Researcher: The target is a DUF982 domain-containing protein from an unclassified Rhizobium, possibly just one domain of it.

Target sequence: MDPKRWSRPIYFQASRYGEFRTVTNTSEAATALNTAWPIDRGRSLKTAKRTCQQVLSGKRPPSEARNAFIAAAVEANVYVKER

Starting minibinder: SKKEKAEALAEAEEILRELEKEGDEASPEGEFGAFDFIQEAAESGILSDEILKRLWERLERVLIRGGNSPSTLRLYRRSFLRQLKKRRRRAKKQ

Folding the sequences together gives this model.
Amino acid sequence: MDPKRWSRPIYFQASRYGEFRTVTNTSEAATALNTAWPIDRGRSLKTAKRTCQQVLSGKRPPSEARNAFIAAAVEANVYVKER
Amino acid sequence: SKKEKAEALAEAEEILRELEKEGDEASPEGEFGAFDFIQEAAESGILSDEILKRLWERLERVLIRGGNSPSTLRLYRRSFLRQLKKRRRRAKKQ
Repeated sequence: MDPKRWSRPIYFQASRYGEFRTVTNTSEAATALNTAWPIDRGRSLKTAKRTCQQVLSGKRPPSEARNAFIAAAVEANVYVKER
Repeated sequence: SKKEKAEALAEAEEILRELEKEGDEASPEGEFGAFDFIQEAAESGILSDEILKRLWERLERVLIRGGNSPSTLRLYRRSFLRQLKKRRRRAKKQ
């Protein structure tokens, strides 16, 4: 499966005591949103999950998943570092 | 209390001062720590909104130098300010 890579990766830490992770593609972002996200509800979270699914199925460009992931992080008070 | 306020402000200023000295060489761990501390200070209510906004502006400048886009940081600023407003509303209901 094509993971739908991003030209600029994102560093983040989903919990204060968790490991720092690099997110380089839409598949990795979807995993983060679905498995270890610090909140379980939120409009931006729902949008990001849906956008990732649409990107992975080839319906939307990968940059839209990256932007949606950032919006979900802002909603959750998770700092992300762009590189 | 005034002692707790002074201690929280001094710690926030120390954290920011260290990051400001590092410039674009600041580690992601340091940036995360500063972000978390300021968010926790805002939630606690120990520091005034005016002080918190000034601390946020200093943090934002450091994070821009560290490579974050200004548009992303504007989203964080907007969210931060919204949280301060919600905190005031909850405090008044008590």

Where does the binder sit?

Modeller: On a patch of strand, loop and helix. Binder helix 2 lies against target R16, F20, Y79 and K81, while a loop and helix 4 meet target V74 and the stretch from V78 to E82. All structures and binding effects here are computed predictions, not laboratory measurements.

Researcher: I'm worried P28D+F32W might wreck binding. Should I be?

Modeller: Yes, binding is predicted to worsen. In helix 2, D28 replaces proline's packing against target K81 with salt bridges to K81 and R83. W32 keeps target F20 and Y79 but loses F12 and Q13. Tryptophan may fit poorly, though the effects can't be separated.

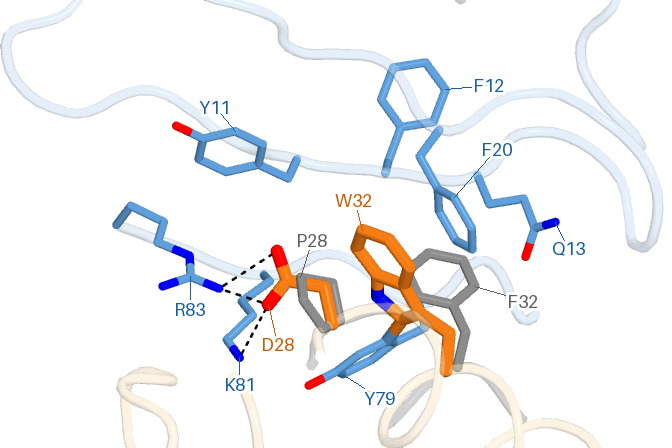
P28D+F32W near target F20, Y79, K81 and R83, with old side chains gray, new ones orange and target residues blue. These views use one predicted model apiece and draw its polar contacts as dashes; the text counts only contacts that most of the models share.

Researcher: Is this binder improved by S69A?

Modeller: It appears not; predicted binding hardly changes. This loop serine gives up its hydrogen bond to target E82, suggesting that bond contributes little. We keep serine.

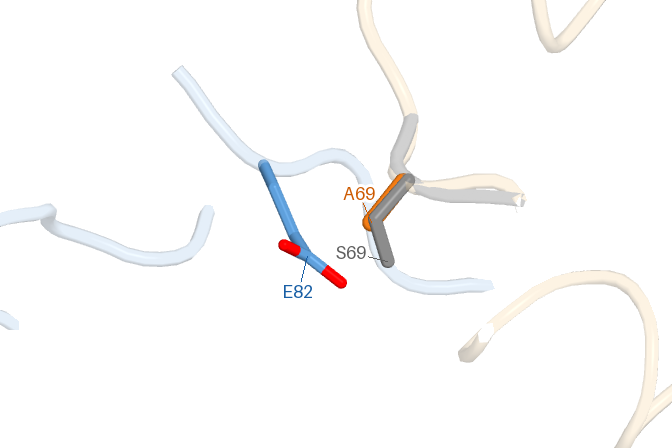
S69A beside target E82.

Researcher: Is binding enhanced by the F32G variant?

Modeller: Yes, enhanced in the prediction. Phenylalanine rests against target F12, Q13, F20 and Y79, which glycine at most grazes. However, binder P28 now reaches target F20, and binder D36 meets target R16 and hydrogen-bonds to Y17's backbone. Removing the ring may let helix 2 settle better. This becomes the reference, the design we build on and compare against.

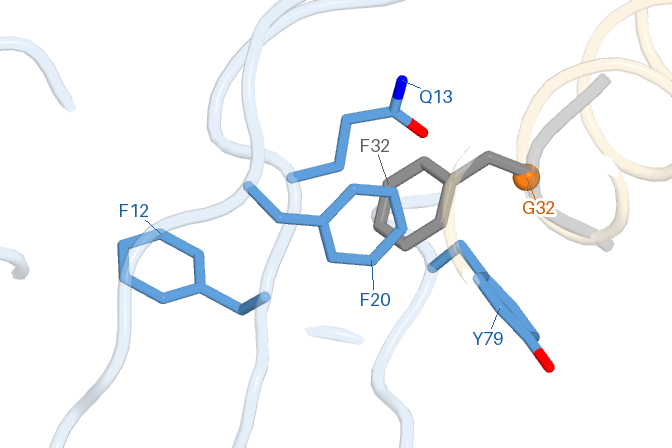
F32G with target F12, Q13, F20 and Y79.

Researcher: If D36E were made, would binding suffer?

Modeller: Yes, predicted binding suffers badly. Glutamate still touches target R16 but loses aspartate's packing and hydrogen bond with Y17. Further along helix 2, E40 loses target Y17 and E43 loses its salt bridge to target R16. The charge is unchanged, so the extra length probably disrupts this network.

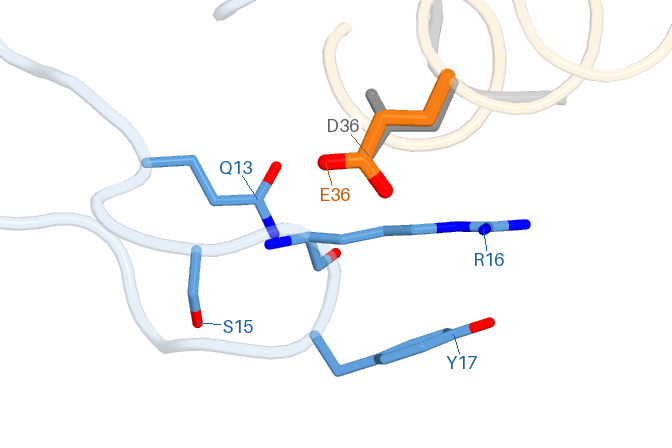
D36E near target R16 and Y17.

Researcher: Should I worry about E43I?

Modeller: Yes, binding is expected to weaken. Isoleucine cannot form the salt bridge to target R16, and binder D36 also loses target R16 and Y17. That bridge may steady the target loop against helix 2.

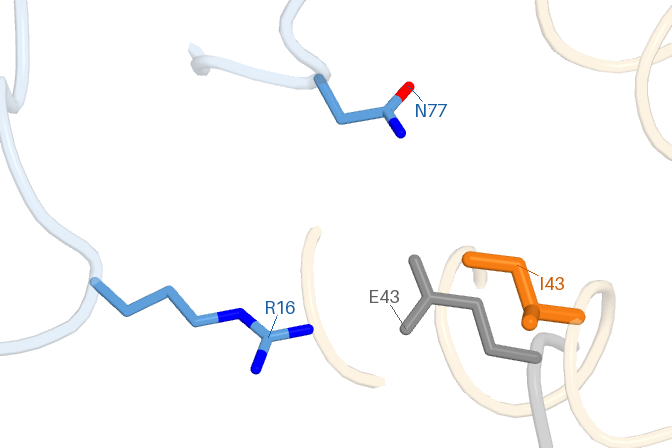
E43I with target R16 and N77.

Researcher: Does N68L+Y76D improve the binder?

Modeller: It appears not; predicted binding is far worse. In the reference, loop residue N68 hydrogen-bonds to target Y79 and touches K81. Y76, in helix 4, lies against target V74 and V78 and bonds to the backbone of V78 and V80. Leucine lacks the amide and aspartate the ring's reach, but the variant cannot be placed reliably, so the cause is uncertain.

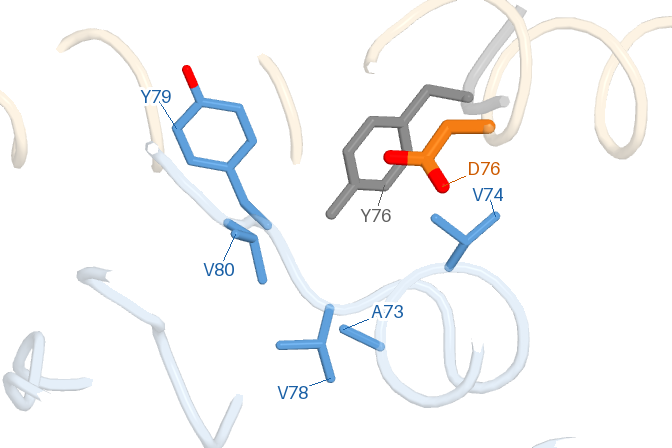
Y76D overlaid on the reference pose, near target V74, V78 and V80.

Researcher: Is binding enhanced by E29D+T72D?

Modeller: No, it is predicted to be greatly diminished. Binder E29 normally leans on target F20, while T72 in helix 4 touches target I70 and hydrogen-bonds to E82. An aspartate there might repel E82, but without a trustworthy bound arrangement, neither mutation can be singled out.

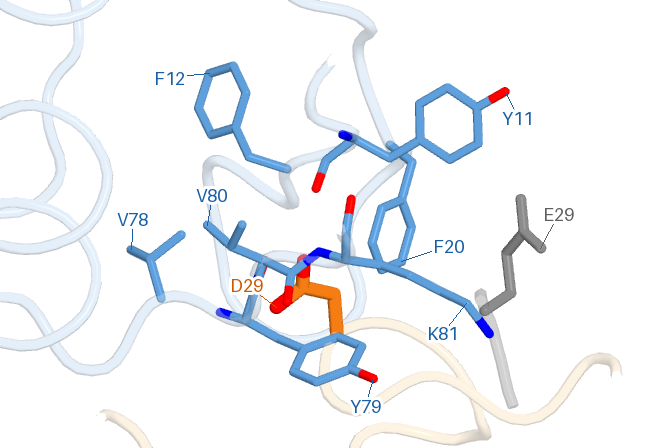
E29D overlaid on the reference pose, near target Y11, F20 and Y79.

Researcher: Would binding suffer with Y76R?

Modeller: Yes, modelled binding drops. Arginine keeps target V74 and the bond to V78's backbone, but loses the packing against V78 and the bond to V80's backbone. Tyrosine's rigid ring and hydroxyl seem better matched to this spot.

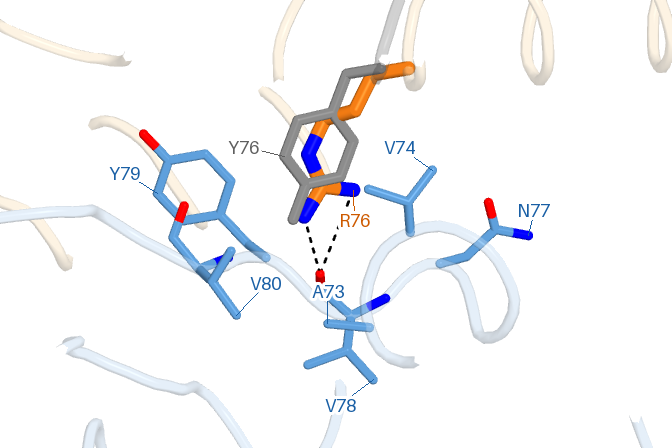
Y76R with target V74, V78 and V80.

Researcher: Might G30A+A91V damage binding?

Modeller: No, it is predicted to leave binding alone. These positions, in helices 2 and 4, make no lasting target contact before or after. Neither mutation is kept.

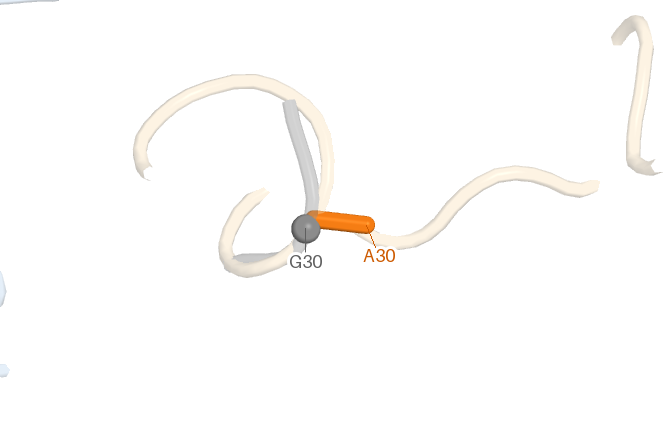
G30A, with no target residue close enough to draw.

Researcher: Is the binder improved by N68Q?

Modeller: It appears so in the prediction. Glutamine preserves the hydrogen bond to target Y79 and contact with K81, and adds a bond to V80's backbone. Its longer reach plausibly outweighs binder Y76 losing its packing against target V78. The reference now carries F32G+N68Q.

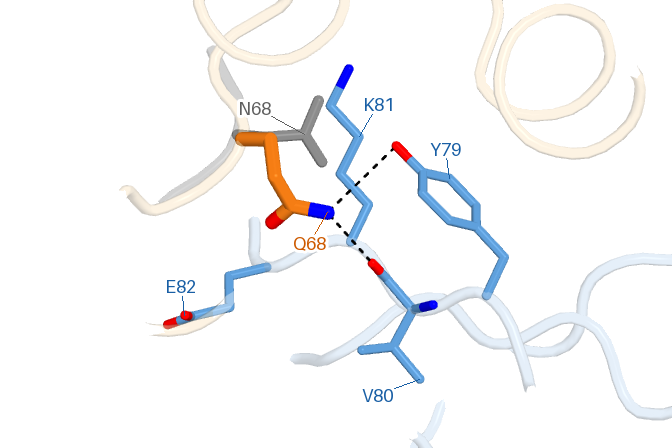
N68Q beside target Y79, V80 and K81.

Researcher: Does the D36Y variant enhance binding?

Modeller: No, computed binding is diminished. Tyrosine touches target Q13, S15, R16 and Y79 and bonds to the backbone of Q13 and Y79, but abandons Y17. Binder F37 and E40 lose their hydrogen bonds to target Y17 too. As with D36E, losing that tyrosine seems costly, here despite new contacts.

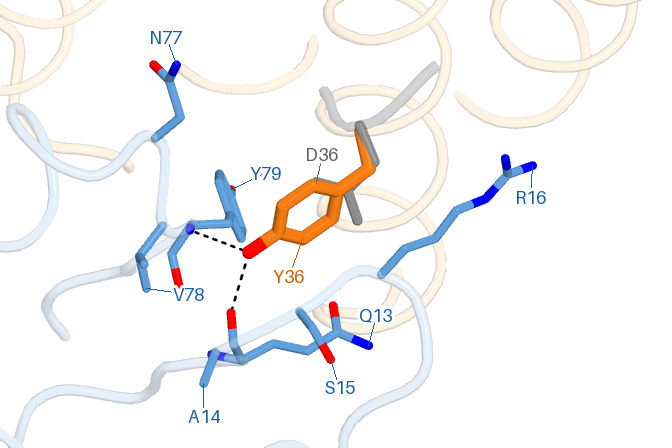
D36Y among target Q13, S15, R16 and Y79.

Researcher: If E29Q+F35W were made, would binding suffer?

Modeller: Yes, the predicted loss is large. In helix 2, Q29 still meets target F20, while W35 keeps target Y79 but loses N77. Binder Y76 gains contact with target V80. Tryptophan may be too bulky, but these modest shifts don't explain so large a drop.

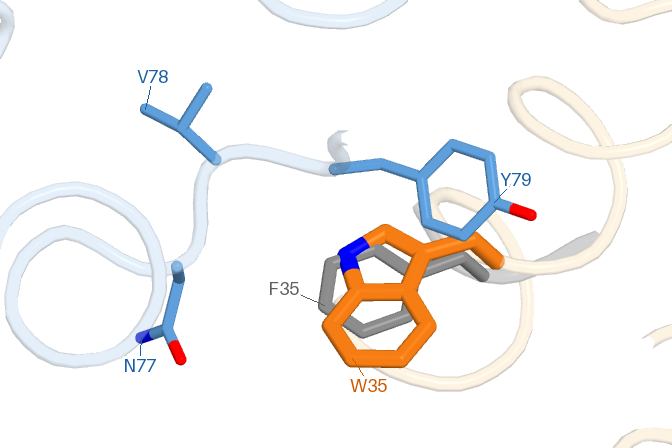
F35W with target N77, V78 and Y79.

Researcher: I'm worried about P28D+F35Y. Should I be?

Modeller: No, it is predicted to enhance binding. D28 gives up proline's contact with target Y11, keeps F20, and forms salt bridges to K81 and R83. Y35, like phenylalanine, rests on target N77 and Y79. Binder S69 and Y76 gain packing against target E82 and V80, respectively. Charge pairing is a plausible contributor, but the same bridges appear in the unfavorable P28D+F32W, and neither mutation is seen alone. Both join the reference.

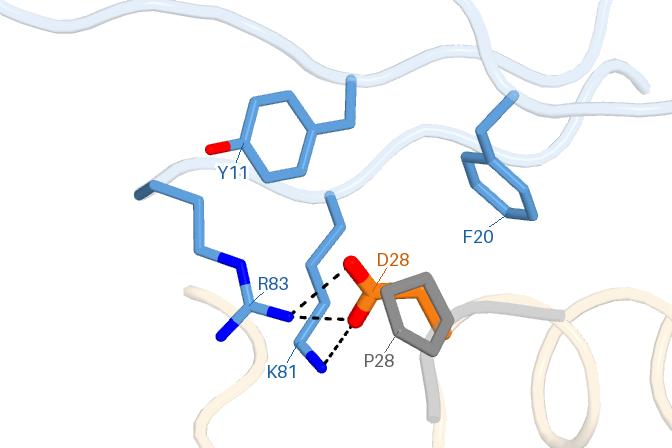
P28D with target Y11, F20, K81 and R83.

Researcher: Is this binder improved by S79N?

Modeller: It appears not; the prediction is about level. This helix 4 serine only brushes target V74 and N77, whereas asparagine contacts V74 and hydrogen-bonds to its backbone and to N77. Those bonds may merely replace bonds to water. Serine stays.

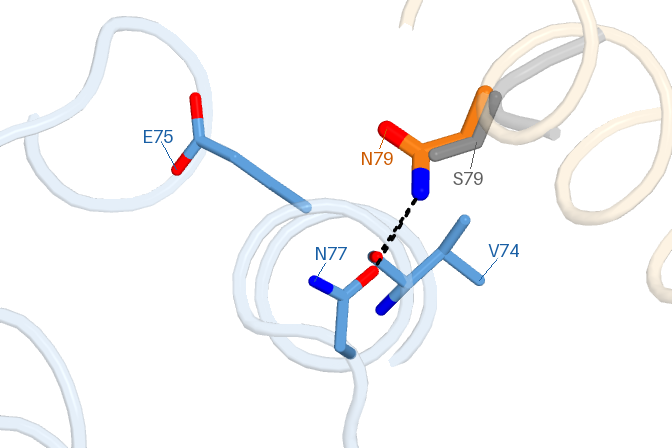
S79N near target V74, E75 and N77.

Researcher: Is binding enhanced by G33S?

Modeller: No, it is essentially unaltered in the model. Serine in helix 2 sits against target Y17, which glycine scarcely reaches, but that small contact apparently adds little. It isn't carried forward.

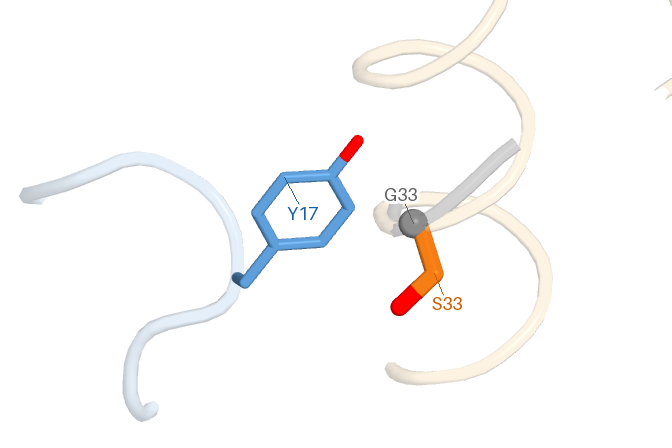
G33S beside target Y17.

Researcher: Would E43L make binding suffer?

Modeller: Yes, it is expected to suffer. Leucine loses the salt bridge to target R16 and only skims N77, while binder D36 and F37 lose their hydrogen bonds to target Y17. Together with E43I, this suggests the position needs its charge.

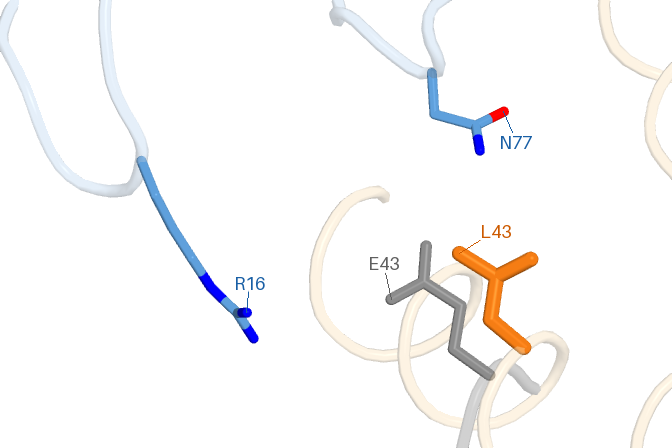
E43L with target R16 and N77.

Researcher: Should I worry that L63M might harm binding?

Modeller: No, predicted binding holds steady. Either side chain reaches from helix 3 to target Y79, so either hydrophobic shape seems adequate. Binder Q68 gains a bond to target E82's backbone without evident benefit. Leucine stays.

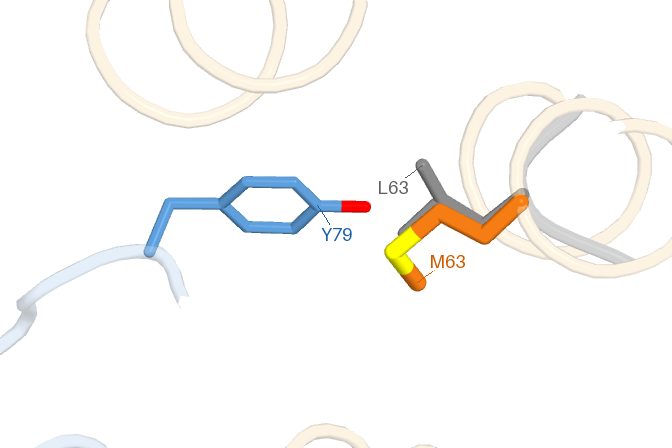
L63M against target Y79.

Researcher: Which design comes out best?

Modeller: The one carrying P28D+F32G+F35Y+N68Q. It is predicted to bind far better than the start, with a confidently modelled interface.

Its sequence: SKKEKAEALAEAEEILRELEKEGDEASDEGEGGAYDFIQEAAESGILSDEILKRLWERLERVLIRGGQSPSTLRLYRRSFLRQLKKRRRRAKKQ

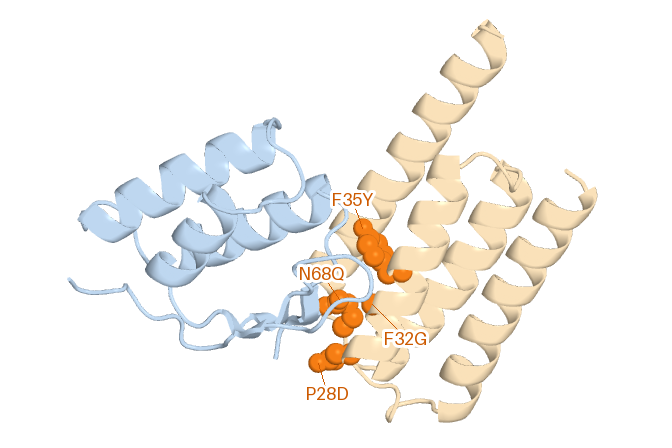
The whole final complex, with the target pale blue, the binder pale orange and side chains that differ from the start as orange spheres.

Researcher: So what does this target want from a binder?

Modeller: The predictions favor acidic side chains facing its basic ones: binder D28 and E31 at target K81, with D28 also reaching R83, and binder D36, E40 and E43 around the target's R16 and Y17 loop. They favor glycine at binder position 32, with Y35 and a hydrophobic residue at 63 against target Y79. Binder Q68 and Y76 supply an amide and a hydroxyl-bearing ring that reach the target backbone around V80.

They disfavor larger side chains at binder position 36, hydrophobic replacements at 43 and arginine at 76. Tryptophan at 32 or 35 is also suspect, though seen only in paired mutations. Extra contacts alone promise little, especially when they cost the hydrogen bonds to target Y17.